# Design review: a minibinder against molybdopterin synthase

This site on the molybdopterin synthase catalytic subunit from Verrucomicrobiota poses a mixed chemical problem. Nonpolar side chains lie among histidines, lysines, glutamates and exposed backbone, so a binder must cover greasy surface without stranding polar groups away from water. All structures and effects on binding described here are computed, not measured.

Target sequence: MANPVCEVLLTEAQLNVPENRVDLAAGARVDFQGIVRGSEDGREIEGIDYEAHREMAEHQLKQIAQQAAIEFGLGSVIIHHRIGFVAVGEPSLFTRACSGHREAAFQASRWIVEELKKKVPIWKRPRFRSNALRRASRPPSRRSGVASSEGATV

Starting binder sequence: GTRRRREYVEEGLTVVVDQTDESAEVEVDADPARMSSGAWSALFAVMNELRKAPRARVRVRGSPAVARSPKFLELKRYLEKMIDIPDSEWADI

Folding the sequences together gives this model.
Amino acid sequence: MANPVCEVLLTEAQLNVPENRVDLAAGARVDFQGIVRGSEDGREIEGIDYEAHREMAEHQLKQIAQQAAIEFGLGSVIIHHRIGFVAVGEPSLFTRACSGHREAAFQASRWIVEELKKKVPIWKRPRFRSNALRRASRPPSRRSGVASSEGATV
Amino acid sequence: GTRRRREYVEEGLTVVVDQTDESAEVEVDADPARMSSGAWSALFAVMNELRKAPRARVRVRGSPAVARSPKFLELKRYLEKMIDIPDSEWADI
């Protein structure tokens, strides 16, 4: 019985969707992308700086990929994660799960993402947008005698 | 409270955990150039558990030649950071 193909990568480079490897026994492929969102804790961000110890994180990625292949009977597994700065809207994570049947591929894809959150030592540092300096330069306002009562109409 | 001491030995790695209800101390003796796959797994598992313990501290050591190596210094800095990083700053994608 052929061993599943597991491909793991930590990279500073932008993620590309890997080419499809032809496997006549594969009936399903599920790809997942984790994409950096525009806010963190209610504040706008420019992106996220990801940091990891390369050898430790690569080892954990490989363990997750291999366990997924065994647990779900996968023919192949890909896990790619970016490190360094990842801008809003760019993918930081790509996963692929290939199996004979769609149910196993969906289950594996979900399982891989949950295990990555628990077991891969990559931490994030959001880069928040700042807008506080423009407010500090405003002069104090003065109340004018034209206090309008706009808003109430009958 | 209750004191527990645990020891984990793998190729290129020894980890000693000395833990009470109030604190945890981890001593890591590592040669990252020699660490097996099992050693990397054990090191992560111990550090991930203990970074969540109250008052966790880590001390990382190697032989004199290992302790001067770039691989050791990189690992040491990372493990020291790992103890101090809040859960909210870990990747969640």

The 93-residue binder meets the site with two helices and a C-terminal tail. Helix 1 lies against target Met56 and His59, helix 2 covers target His53, and the tail pairs with the backbone of target Ile122 and Lys124. Each variant is made from, and compared with, the current lead, initially the starting design.

## The charged edge of helix 2

Lys71His ranks worse than the starting design. Binder Lys71 forms a salt bridge with target Glu55, whereas histidine finds no lasting partner. The shorter, mostly neutral side chain probably cannot replace that charge pair, and new contacts elsewhere do not compensate. Lysine stays.

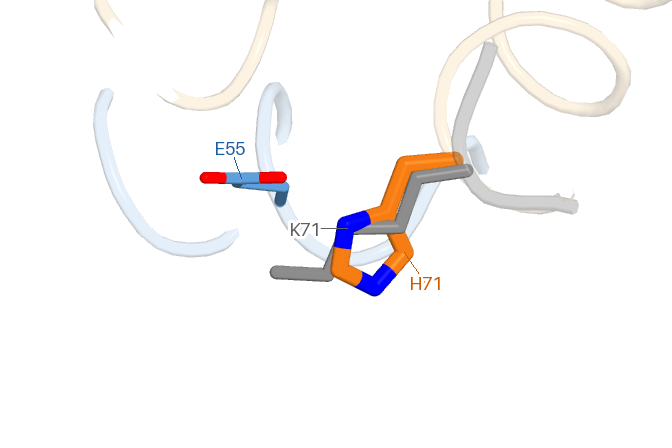
Lys71His beside target Glu55, with the old side chain in gray, the new one in orange and the target in blue. Throughout, dashed lines are the polar contacts of just the one model drawn; the description keeps to bonds found in a majority of the models.

## The tail and the neighboring helix faces

The variant combining Leu50Ala and Ile93Tyr is expected to be a stronger binder, and it becomes the current lead. Binder position 50, in helix 1, has no persistent target contact before or after. At the tail's tip, Ile93 only grazes the target, while tyrosine nestles among target Phe32, His81, Leu93, Val113 and Lys117 and hydrogen-bonds to that histidine. Binder Glu89 also gains a salt bridge to target Arg125. Filling the pocket is the likelier explanation, but the mutations are not tested apart, and both carry forward.

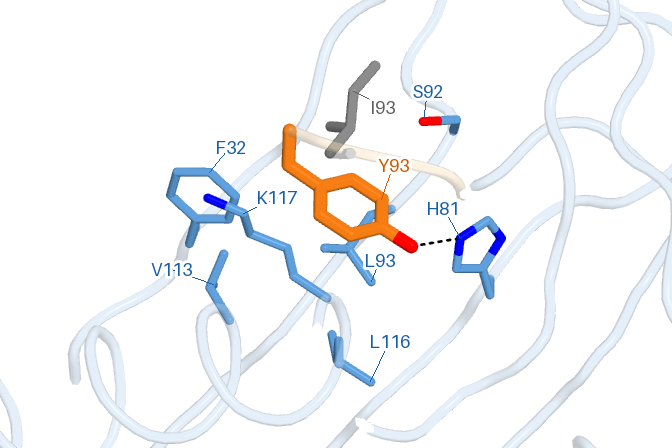
Ile93Tyr among target Phe32, His81, Leu93, Val113 and Lys117.

Tyr93Phe is expected to reduce affinity sharply. The ring keeps the same neighbors but loses the hydrogen bond to target His81. Farther away, helix 1 loses its hydrogen bonds to target His59, and the salt bridge to target Arg125 disappears. Since only a hydroxyl is removed, that group appears important for seating the binder.

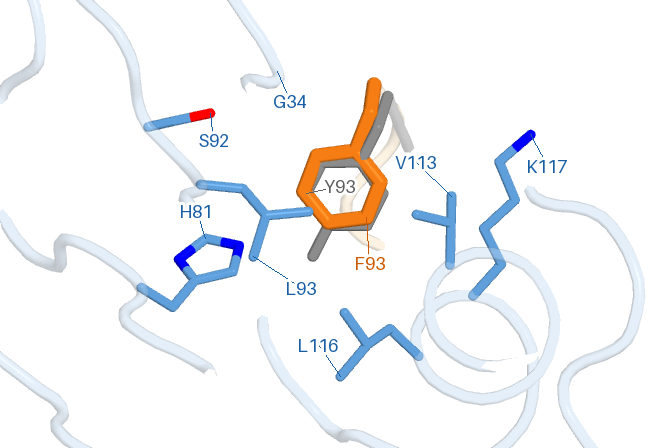
Tyr93Phe with target His81, Leu93, Val113 and Lys117.

Together, Tyr78Phe and Ala91Arg are computed to be unfavorable. In helix 2, phenylalanine stays against target His53, Pro121 and Trp123 but gives up tyrosine's hydrogen bonds to the Pro121 backbone and to Trp123. In the tail, arginine preserves the pairing with target Ile122 and reaches the backbone of target Leu116, Lys117 and Val120, while losing alanine's contact with target Tyr50. Either mutation could be responsible.

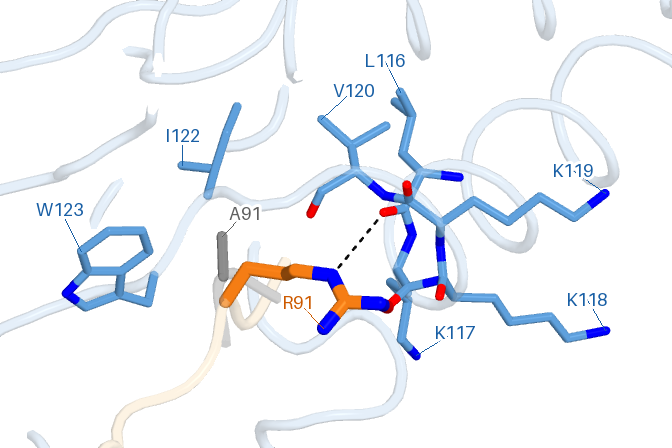
Ala91Arg with target Leu116, Lys117, Val120 and Ile122.

Phe44Trp with Trp90Glu ranks far worse. The new tryptophan in helix 1 retains phenylalanine's contacts and adds a hydrogen bond to the backbone of target Lys119. In the tail, glutamate still touches target Trp123 but no longer covers target Val120 and Pro121. Putting a charge in place of a broad ring at this nonpolar patch is a plausible cost, though the extra bulk at binder position 44 may contribute.

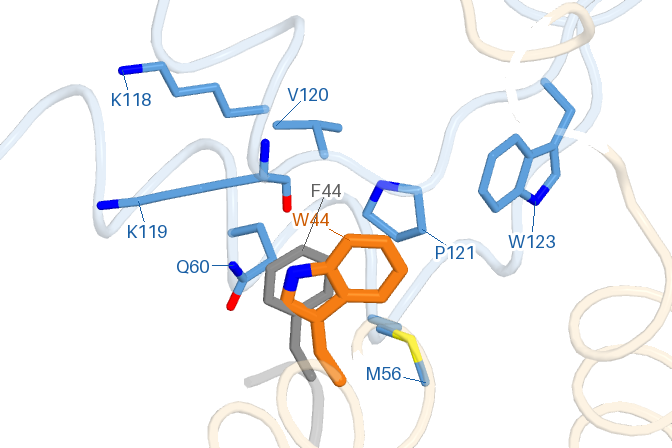
Phe44Trp with target Met56, Gln60, Lys119 and Pro121.

Tyr78Glu is expected to give a much weaker binder. Tyrosine rests against target Ala52, His53, Pro121 and Trp123, but the variant cannot be placed reliably, so its contacts are unknown. A carboxylate may be costly to bury among these largely nonpolar neighbors.

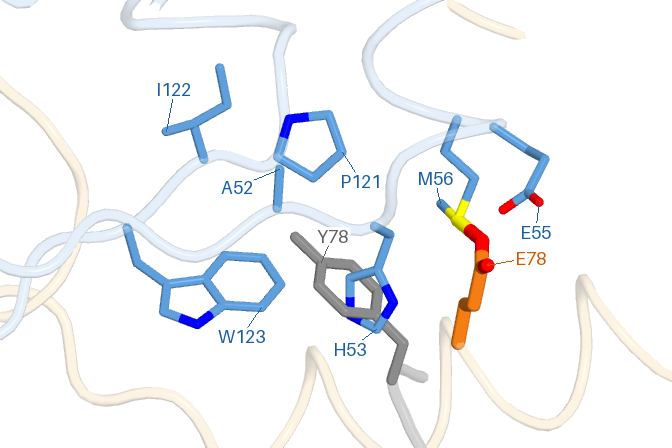
Tyr78Glu with target Ala52, His53, Pro121 and Trp123.

Next along helix 2, Leu79His ranks worse. Leucine only brushes target Met56, while histidine lies against both His53 and Met56 of the target. The added contact may not repay the cost of taking a polar ring out of water.

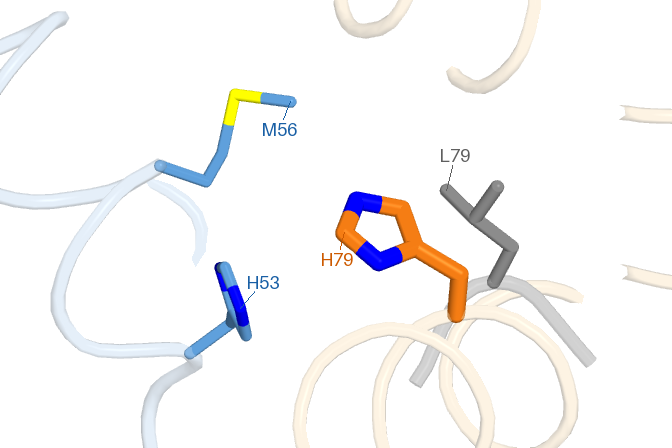
Leu79His beside target His53 and Met56.

Back at the tip, Tyr93Leu is computed to be strongly unfavorable. Leucine touches target Leu93, Val113, Leu116 and Lys117 but loses target Phe32 and His81, including the hydrogen bond. Hydrophobic character alone seems insufficient for this pocket.

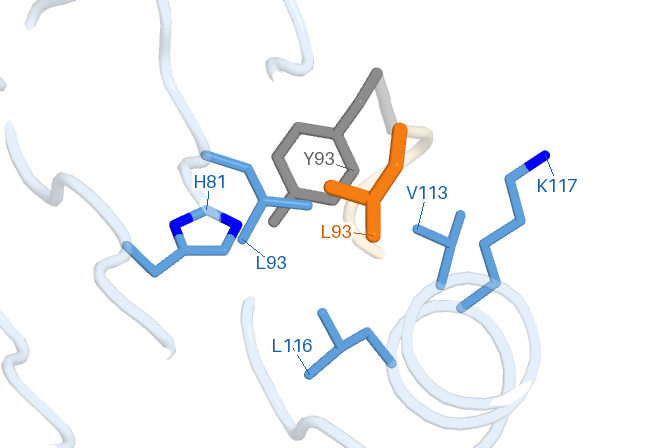
Tyr93Leu, with the old binder overlaid on the new pose, near target His81, Leu93, Val113, Leu116 and Lys117.

## The loop before helix 2

Pro64Gly is expected to enhance affinity, and it joins Leu50Ala and Ile93Tyr in the current lead. Neither residue at this binder position makes sustained contact with the target, so the contacts do not explain the gain. Glycine's backbone freedom might let the loop settle with less strain.

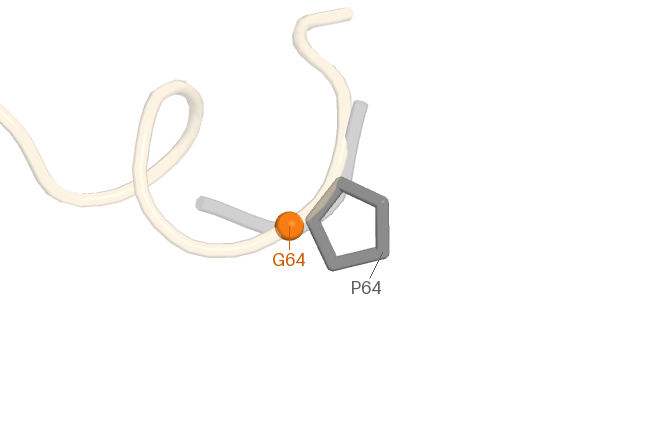
Pro64Gly, with no target residue near enough to be drawn.

## Across the helices and tail

The pair Phe44Gly and Trp90Arg ranks worse than the current lead. Binder Phe44 spans target Met56, Gln60, Lys119 and Pro121, a surface that glycine hardly reaches. Arginine trades tryptophan's nonpolar contact with target Val120 and Pro121 for contact with target Trp123 and hydrogen bonds to the backbone of target Lys117, Lys118 and Val120. Helix 1 also loses its hydrogen bonds to target His59. The new interactions apparently fall short of those lost, but the cost cannot be divided between the mutations.

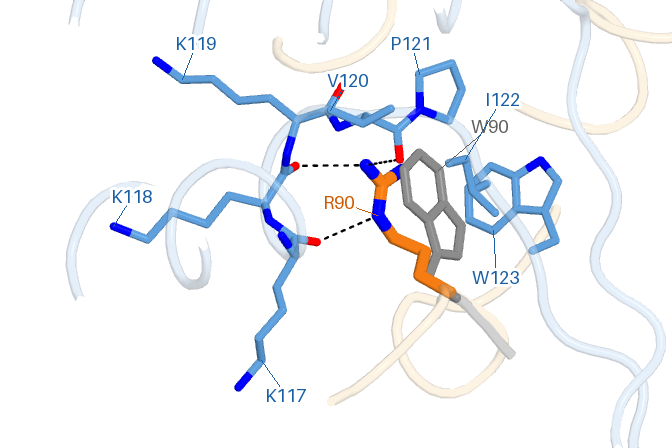
Trp90Arg with target Lys117, Lys118, Val120, Pro121 and Trp123.

Combining Ser41Gln with Tyr78Ile is expected to reduce affinity greatly. Binder Ser41 hydrogen-bonds to target His59, whereas the longer glutamine merely skims that helix. Isoleucine keeps target His53 and Trp123 but loses target Ala52 and Pro121, including the backbone hydrogen bond. The loss of serine's bond could matter, as could a β-branched side chain fitting awkwardly in helix 2.

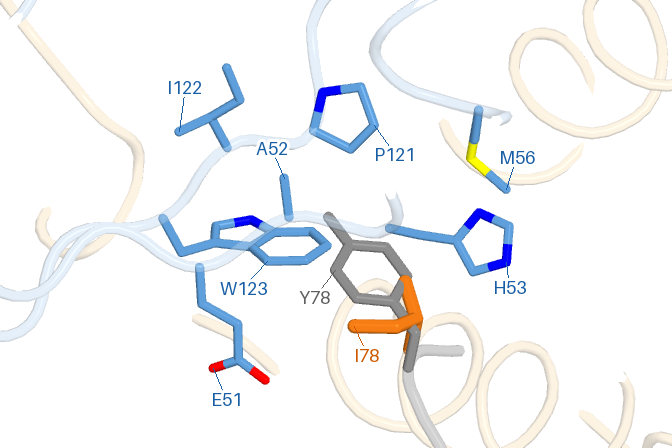
Tyr78Ile with target Ala52, His53, Pro121 and Trp123.

Tyr93Ser ranks far worse. Serine makes only glancing contact with the pocket, the hydrogen bond to target His81 is gone, and the binder shifts position. A hydroxyl seems useful here only on a side chain long enough to deliver it.

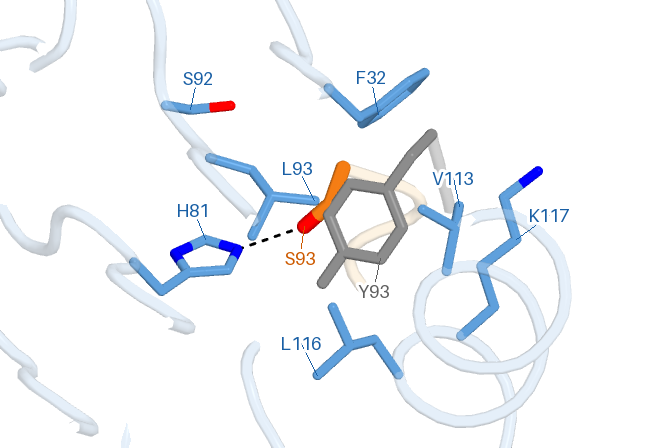
Tyr93Ser with target Phe32, His81, Leu93, Val113 and Lys117.

With Glu89Asp and Tyr93Val, the design is expected to be a much weaker binder. Aspartate keeps the backbone pairing with target Lys124 but loses the salt bridge to target Arg125. Valine touches target Leu93, Val113 and Lys117 without reaching Phe32 or His81. This resembles the other replacements of binder Tyr93, although the shortened acid may share the cost.

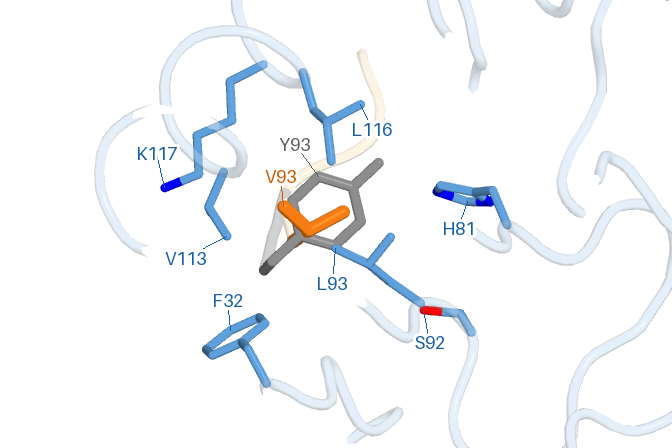
Tyr93Val with target Phe32, His81, Leu93, Val113 and Lys117.

Trp40Arg plus Ala91Met is computed to be highly unfavorable. In the current lead, binder Trp40 covers target His53, Glu55, Met56 and His59, and binder Ala91 sits against target Tyr50 and Ile122. The variant yields no trustworthy arrangement of the complex, so loss of the ring and crowding at the tail both remain conjectures.

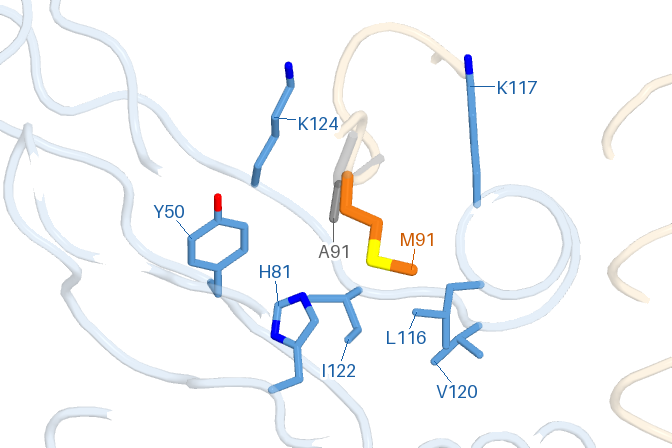
Ala91Met with target Tyr50, Leu116, Val120 and Ile122.

Tyr78Ala ranks better and is carried into the current lead. Alanine keeps contact with target His53 but gives up target Ala52, Pro121 and Trp123, along with the hydrogen bond to the Pro121 backbone. The surrounding contacts rearrange: binder Leu79 meets target Met56, binder Lys81 lies against target Glu51, and binder Ser41 adds a backbone hydrogen bond to target His59. Meanwhile, binder Leu43 and Phe44 leave target Met56, and binder Glu74 leaves target His53. A small, neutral, helix-favoring residue may let the helices seat more comfortably, which charged glutamate and the bulkier isoleucine and phenylalanine need not allow.

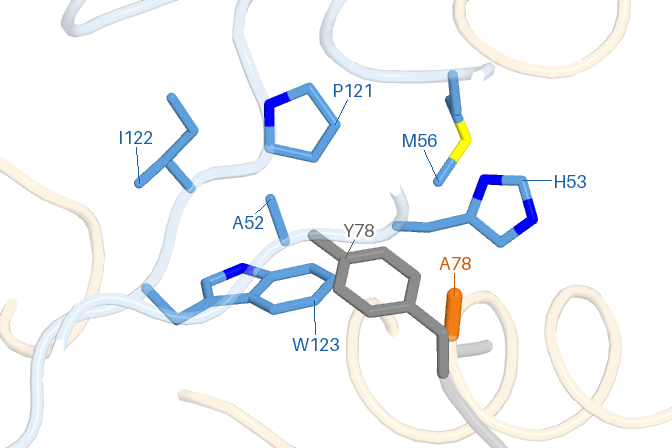
Tyr78Ala with target Ala52, His53, Met56, Pro121 and Trp123.

Trp40Asn is expected to reduce affinity severely. Asparagine holds none of tryptophan's contacts with target His53, Glu55, Met56 and His59, and binder Leu75 also loses target His53. Contacts gained farther along helix 1 do not make up the difference, suggesting that the broad indole ring anchors this end of the interface.

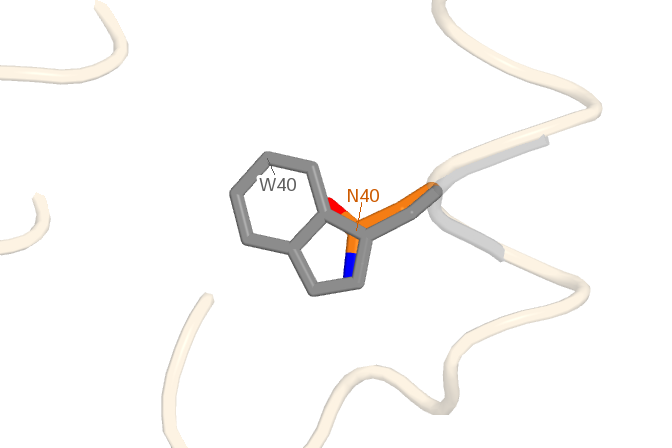
Trp40Asn, with the old binder overlaid on the new pose and no target residue close enough to draw.

Ile85Val, in the loop after helix 2, ranks about the same, leaving the current lead unchanged. Both side chains touch target Trp123, which may be all this position requires. Binder Leu75 and Leu79 lose their contacts with target His53 and Met56, respectively, at no evident net cost.

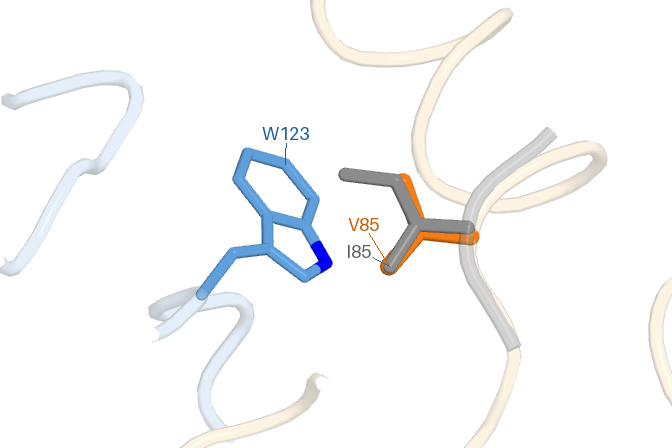
Ile85Val beside target Trp123.

## The interface as a whole

The best design carries Leu50Ala, Pro64Gly, Tyr78Ala and Ile93Tyr. It ranks far better than the start, and its interface is predicted with confidence.

Final binder sequence: GTRRRREYVEEGLTVVVDQTDESAEVEVDADPARMSSGAWSALFAVMNEARKAPRARVRVRGSGAVARSPKFLELKRALEKMIDIPDSEWADY

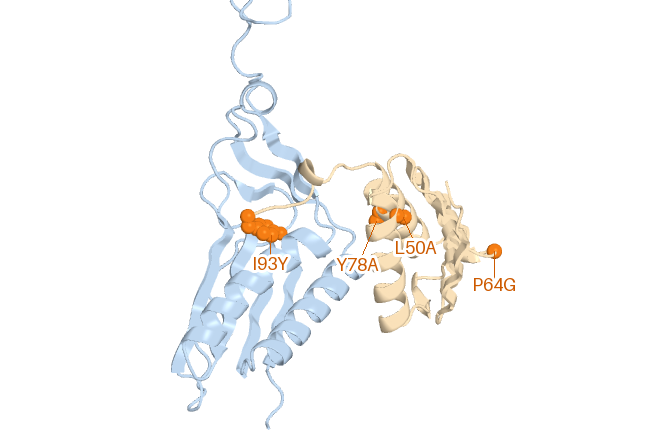
The final complex, with the target in pale blue, the binder in pale orange and side chains that differ from the start as orange spheres.

The predictions most clearly favor aromatic anchors at binder positions 40 and 93: tryptophan across target His53, Glu55, Met56 and His59, and tyrosine filling the pocket and hydrogen-bonding to target His81. On helix 2, they favor Lys71 opposite target Glu55, a small alanine at 78 and leucine over histidine at 79. Binder position 85 accepts isoleucine or valine, and glycine is preferred to proline at 64, away from the interface.

On the less direct evidence of paired mutations, the predictions also favor keeping binder Ser41, the rings of Phe44 and Trp90, and Glu89 and Ala91 where the tail pairs with the target backbone. They disfavor a small polar residue at binder position 40, a negative charge at 78, and any tested replacement for Tyr93. Added contacts alone are a poor guide, since several variants gain them and still rank worse.